A binder for this site on a DUF1871 family protein from Gammaproteobacteria faces an awkward mixture of chemistry. The surface is built largely from loops, with many acidic side chains interspersed among aromatic and aliphatic ones. Covering the nonpolar groups is favorable, but their polar neighbors need new partners for any water they lose.

Target sequence: MEAKERKLFKEIASILWNDWDPIGVNDGENEWNDEYDSYVPHIFRLVLEGKDASRIALYLSSTIEQSIGLSAYPQHDLKVANKIVEAKVRIFG

The starting design is a nanobody (VHH): EVQLVESGGGLVQPGGSLRLSCAASGFTFSIKVMSWVRQAPGKGLEWVATIRFDRNHIDYVDSVKGRFTISRDNAKKSLYLQMNSLRAEDTAVYYCARIESLRRPYLYRGQGTLVTVSS

Residues are numbered sequentially along each chain, not by an antibody scheme. Every structure and binding outcome described here is a computational prediction rather than a measurement. Each candidate is compared with its parent, the best design up to that point.

## Candidate 1: S101G

S101 lies in CDR3 and has no assignable contacts, because the starting design lacks a reliable pose on the target. Glycine here is predicted to impair binding. The pose remains uncertain, so a cost from greater loop flexibility is only a conjecture, and serine stays.

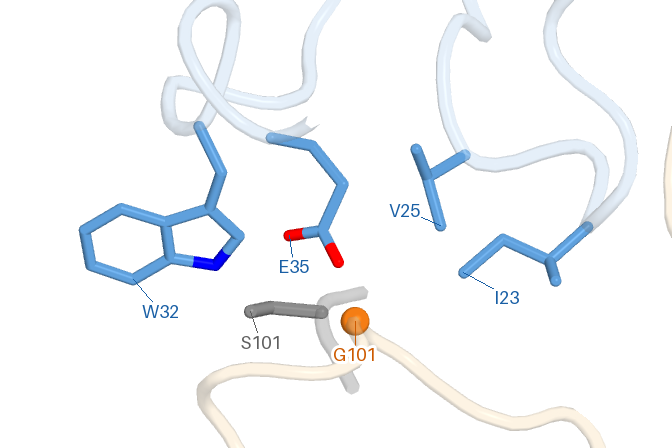
S101G is shown near target I23, V25, W32 and E35, with the old side chain in gray, the new residue in orange and the target residues in blue. In every panel, a dashed line is a polar contact in that particular model; only those that persist from model to model count as bonds in the text.

## Candidate 2: L102I

The next CDR3 residue, L102, also without defined partners, becomes its β-branched isomer. The candidate is predicted to bind worse and is discarded. No dependable interface emerges to explain why branching matters.

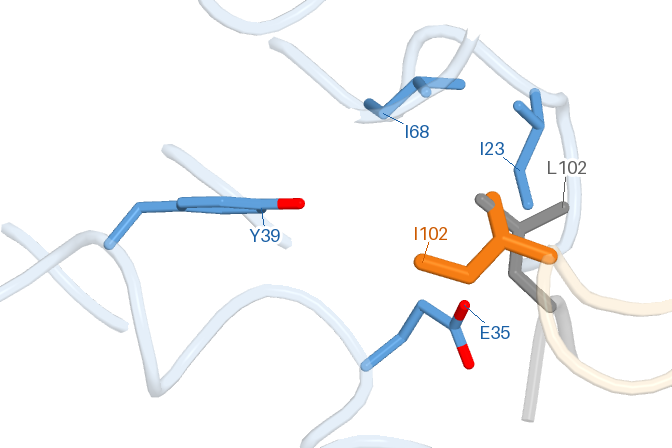
L102I is shown with target I23, E35, Y39 and I68.

## Candidate 3: D59P

Proline replaces D59 in CDR2, whose contacts are likewise unknown. The predicted effect is negative, and aspartate is retained. Docking is still unresolved, although losing the carboxylate or constraining the backbone could be costly.

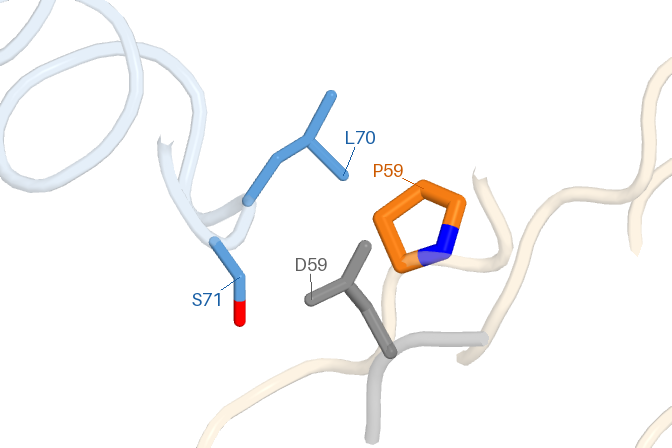
D59P is shown beside target L70 and S71.

## Candidate 4: L102H

This mutation exchanges the aliphatic L102 of CDR3 for a polar imidazole. It is predicted to be deleterious, again without a trustworthy pose. Taken with L102I, the result suggests that the shape of leucine may matter as well as its hydrophobicity.

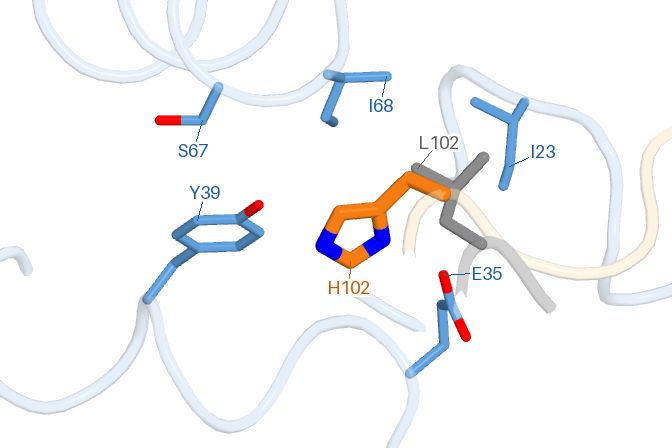
L102H is shown with target I23, E35, Y39, S67 and I68.

## Candidate 5: V33Y

In CDR1 of the still unchanged parent, V33, which has no established partner, becomes tyrosine. The candidate is predicted to bind more weakly and is dropped. The ring may be too bulky, but the placement is too uncertain to identify a clash.

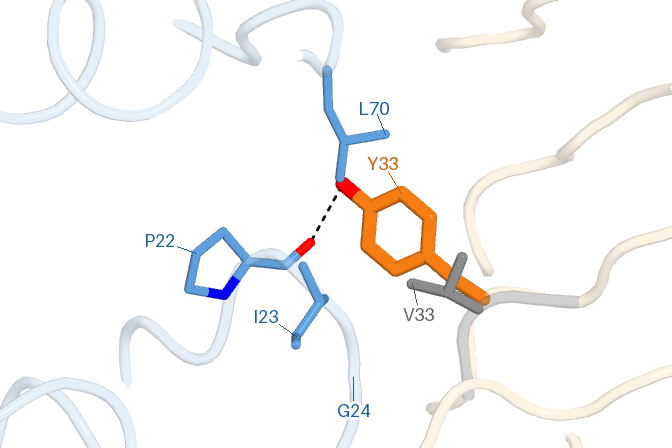
V33Y is shown near target P22, I23, G24 and L70, with the parent overlaid on the new pose.

## Candidate 6: R103Y

A neutral aromatic residue replaces R103 in CDR3, whose interactions are undefined. The mutation is predicted to impair binding and is not kept. No contacts can be assigned, but giving up positive charge is plausibly unfavorable against an acidic site.

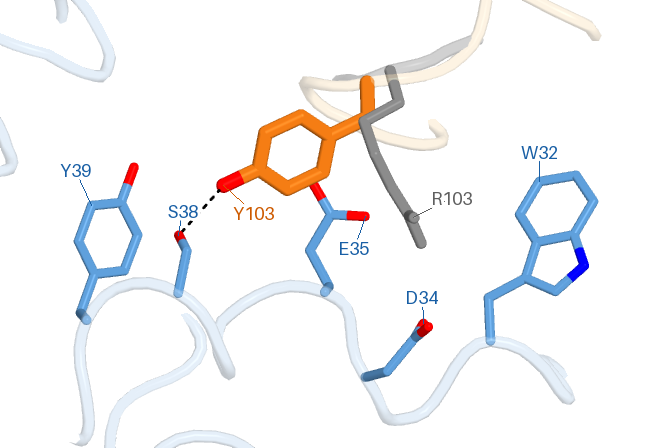
R103Y is shown with target W32, D34, E35, S38 and Y39.

## Candidate 7: S101I and L102F

Adjacent CDR3 residues, neither with known contacts, both gain nonpolar bulk. The pair is predicted to be deleterious and is set aside. Extra hydrophobic surface does not settle the pose, and the individual effects cannot be separated.

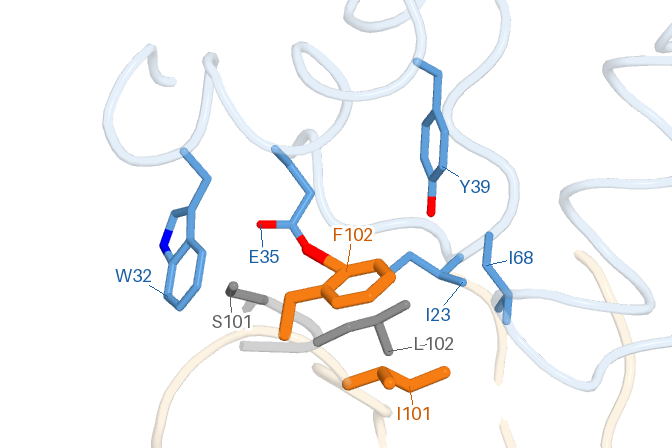
S101I and L102F are shown with target I23, W32, E35, Y39 and I68.

## Candidate 8: I31S and V33Y

Tyrosine returns at position 33 while I31, another CDR1 residue without defined partners, shrinks to serine. This candidate is predicted to bind worse, so the parent stands. Its orientation is unresolved, and I31S evidently does not turn V33Y into a gain.

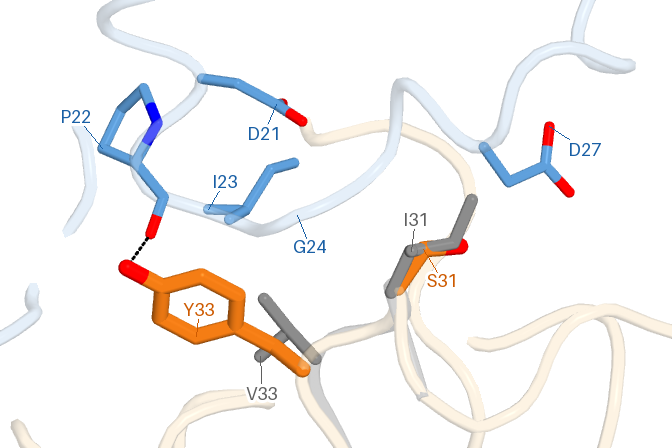
I31S and V33Y are shown near target D21, P22, I23, G24 and D27, with the parent overlaid on the new pose.

## Candidate 9: R52N

R52 in CDR2, also without assignable contacts, becomes a short, neutral amide. The predicted effect is negative, and arginine remains. Lost reach or charge may be responsible, though there is no reliable interface to inspect.

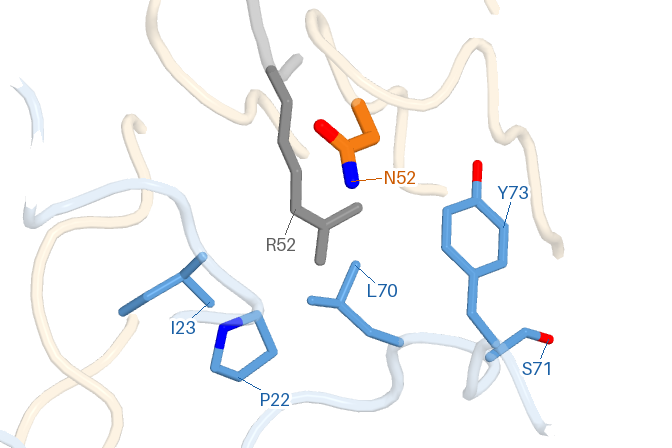
R52N is shown with target P22, I23, L70, S71 and Y73.

## Candidate 10: V33T and Y106F

V33T swaps a methyl group for a hydroxyl in CDR1, and Y106F removes a hydroxyl in CDR3. Neither original residue has defined contacts. The candidate is predicted to bind far better and becomes the parent, carrying both mutations forward.

The nanobody now adopts a credible pose, in which T33 hydrogen-bonds to the backbone of target G24 and F106 makes no persistent target contact. Threonine plausibly satisfies an exposed peptide group while staying as compact as valine, which tyrosine cannot do. However, neither mutation is tested alone, so the gain belongs to the pair.

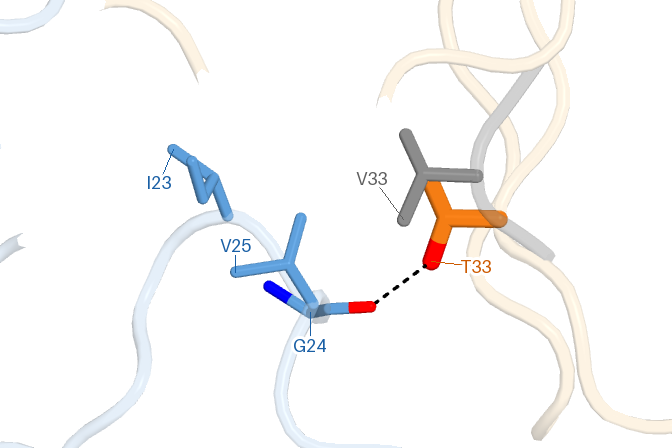
V33T is shown with target I23, G24 and V25.

## Candidate 11: H57R and E100V

In the new parent, H57 of CDR2 rests against target Y73, and the backbone of E100 in CDR3 hydrogen-bonds to target N30. Changing them to arginine and valine is predicted to impair binding, and neither mutation is adopted.

R57 lies against target P22 instead, while V100 keeps the backbone bond and touches target N30 and W32. Binder R98 gains a salt bridge to target D27, but binder D59 loses its hydrogen bond and packing with target S71. The losses around CDR2 may outweigh the additions, although removing the glutamate could also contribute.

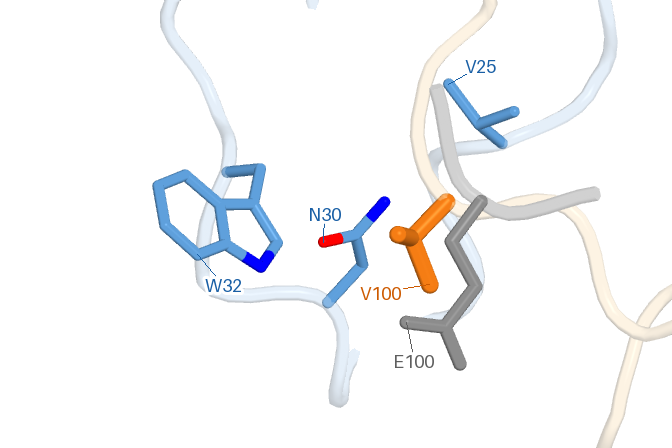
E100V is shown with target V25, N30 and W32.

## Candidate 12: S30N and H57R

Arginine again replaces the histidine that touches target Y73, now alongside asparagine at binder S30, a CDR1 residue with no consistent target contact. The candidate is predicted to bind far more weakly and is rejected. It no longer docks reliably, so contacts cannot explain the drop or apportion it between the mutations.

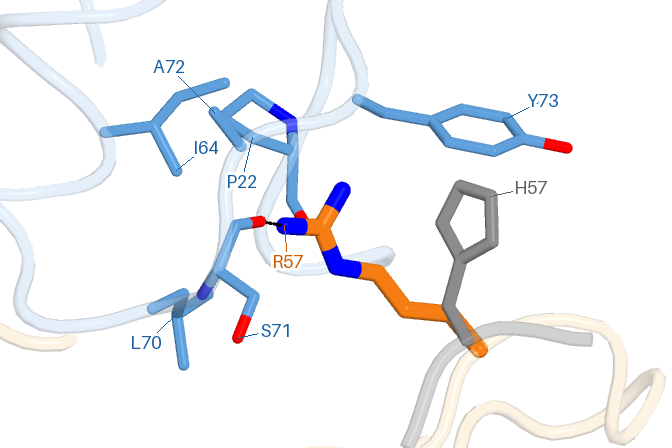
H57R is shown with target P22, I64, L70, S71, A72 and Y73.

## Candidate 13: P105G

P105 in CDR3 makes no lasting contact with the target, and glycine lifts the restraint that its ring places on the backbone. The mutation is predicted to improve binding greatly and joins V33T and Y106F in the parent.

G105 does not steadily engage the target either, but the backbone of binder R103 gains a hydrogen bond to target E35. The likely effect is indirect, with a freer backbone letting neighboring residues settle against the site.

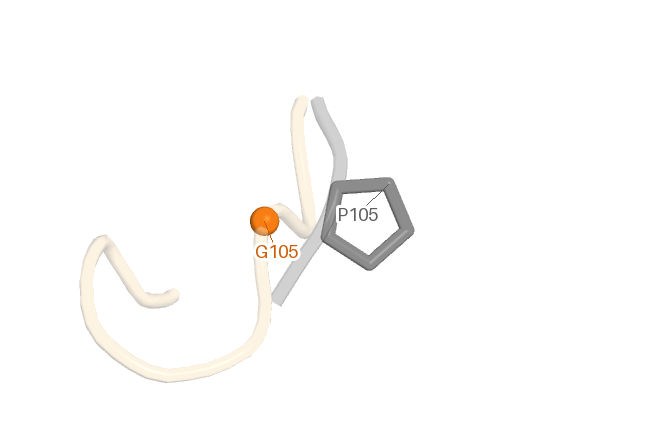
P105G is shown, with no target residue close enough to be drawn.

## Candidate 14: R52K

R52 in CDR2 hydrogen-bonds to the backbone of target D21 and P22. With lysine, which preserves the charge, the design is predicted to bind worse, so arginine is kept.

K52 retains the bond to target P22 and touches G24 but misses D21. Binder R55 also loses its bond to the target D19 backbone and its packing against H76. Together with R52N, this suggests a need for the guanidinium group, which can bridge neighboring carbonyls.

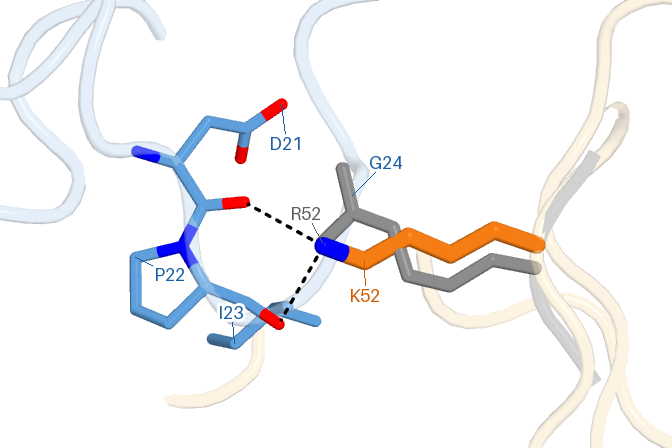
R52K is shown with target D21, P22, I23 and G24.

## Candidate 15: E100G

Glycine removes the side chain of E100, a CDR3 residue that engages target N30 through its own backbone. The predicted effect is strongly negative, and the parent is unchanged.

The backbone bond survives, and new packing appears between binder T33 and target G24 and between binder I99 and target I23 and V25. These contacts do not explain the loss. Glutamate may help organize CDR3, which would also be compatible with the result for the candidate containing E100V.

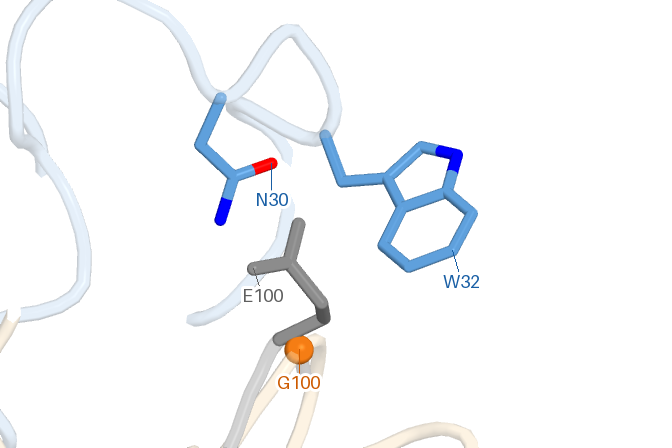
E100G is shown with target N30 and W32.

## Candidate 16: H57R

The CDR2 histidine resting on target Y73 now becomes arginine with no accompanying mutation. This is predicted to be deleterious, and histidine stays.

R57 only grazes target Y73. Binder R55 loses its bonds to the backbone of target D19 and W20, and binder D59 no longer packs against target S71. A compact ring probably seats CDR2 better than a long, flexible cation, consistent with both earlier candidates containing H57R.

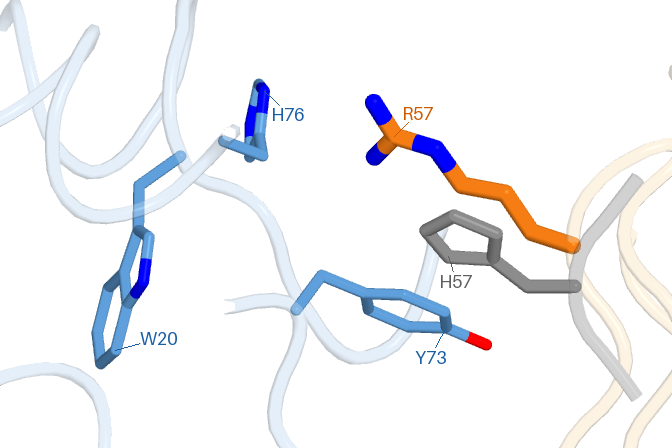
H57R is shown with target W20, Y73 and H76.

## Candidate 17: S101K

Lysine replaces S101 in CDR3, which sits against target W32 and hydrogen-bonds to target E35. The candidate is predicted to bind far worse and is discarded.

The defined pose disappears, despite the added charge near acidic residues. Since glycine and the pair containing isoleucine are also disfavored, albeit in the starting design, this position seems to need a side chain that is both small and polar.

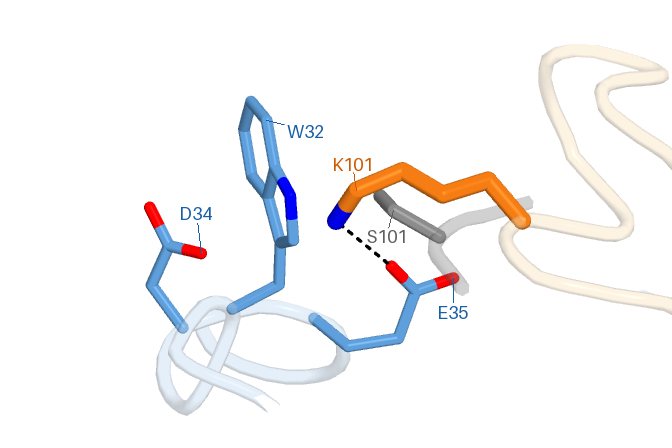
S101K is shown with target W32, D34 and E35.

## Candidate 18: R104I

R104 in CDR3 lies against target W32 and forms a salt bridge with target D34. Isoleucine here is predicted to impair binding severely and is not retained.

I104 still touches target W32, but the salt bridge is gone, as is the bond from binder R103 to the target D34 backbone. Nonpolar contact alone appears insufficient, perhaps because the ion pair also positions the adjacent arginine.

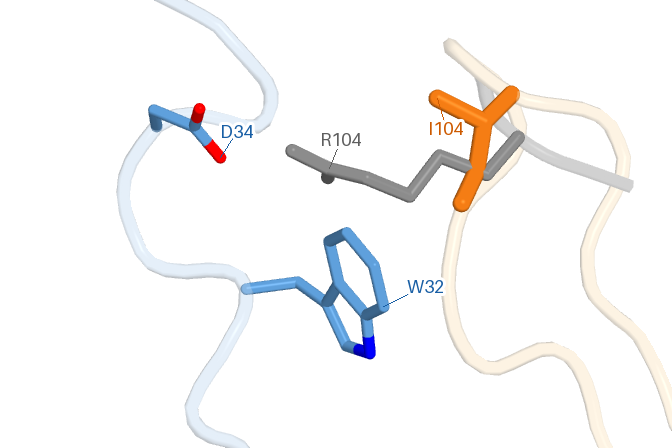
R104I is shown with target W32 and D34.

## The final design and what the target favors

The best design is candidate 13, which carries V33T, P105G and Y106F. It has a confidently modelled interface and is predicted to bind far more tightly than the starting nanobody.

Final sequence: EVQLVESGGGLVQPGGSLRLSCAASGFTFSIKTMSWVRQAPGKGLEWVATIRFDRNHIDYVDSVKGRFTISRDNAKKSLYLQMNSLRAEDTAVYYCARIESLRRGFLYRGQGTLVTVSS

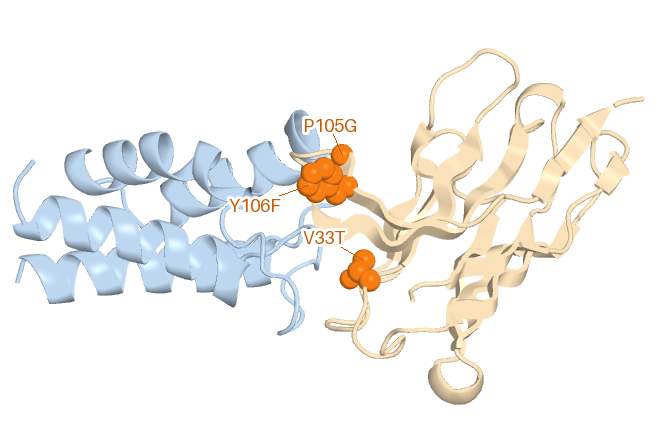
The final complex is shown with the target in pale blue, the binder in pale orange and the side chains that differ from the start as orange spheres.

The predictions favor positive charge placed where it meets a specific partner. Binder K32 pairs with target D27 and E29, and binder R103 and R104 pair with target D34. Exposed target backbone is served by hydrogen-bonding side chains: arginines at binder positions 52 and 55 reach the stretch from D19 to P22, and a compact threonine at 33 meets G24. Likewise, binder D59 bonds to target S71, and the small binder S101 to target E35.

Packing complements this polar network. Binder H57 rests on target Y73, L102 on target I23, and framework W47 on target L70, while S101, R104 and, in the final model, F106 gather around target W32. Within CDR3, glycine is favored at 105 but glutamate at 100, so any benefit of flexibility appears to be local.

The predictions disfavor bulky residues at 33 and 101, arginine at 57, proline at 59, glycine at 100, and the tested replacements of L102 and of the arginines at 52, 103 and 104. Neither extra positive charge nor extra contact is enough by itself to improve predicted binding at this acidic site.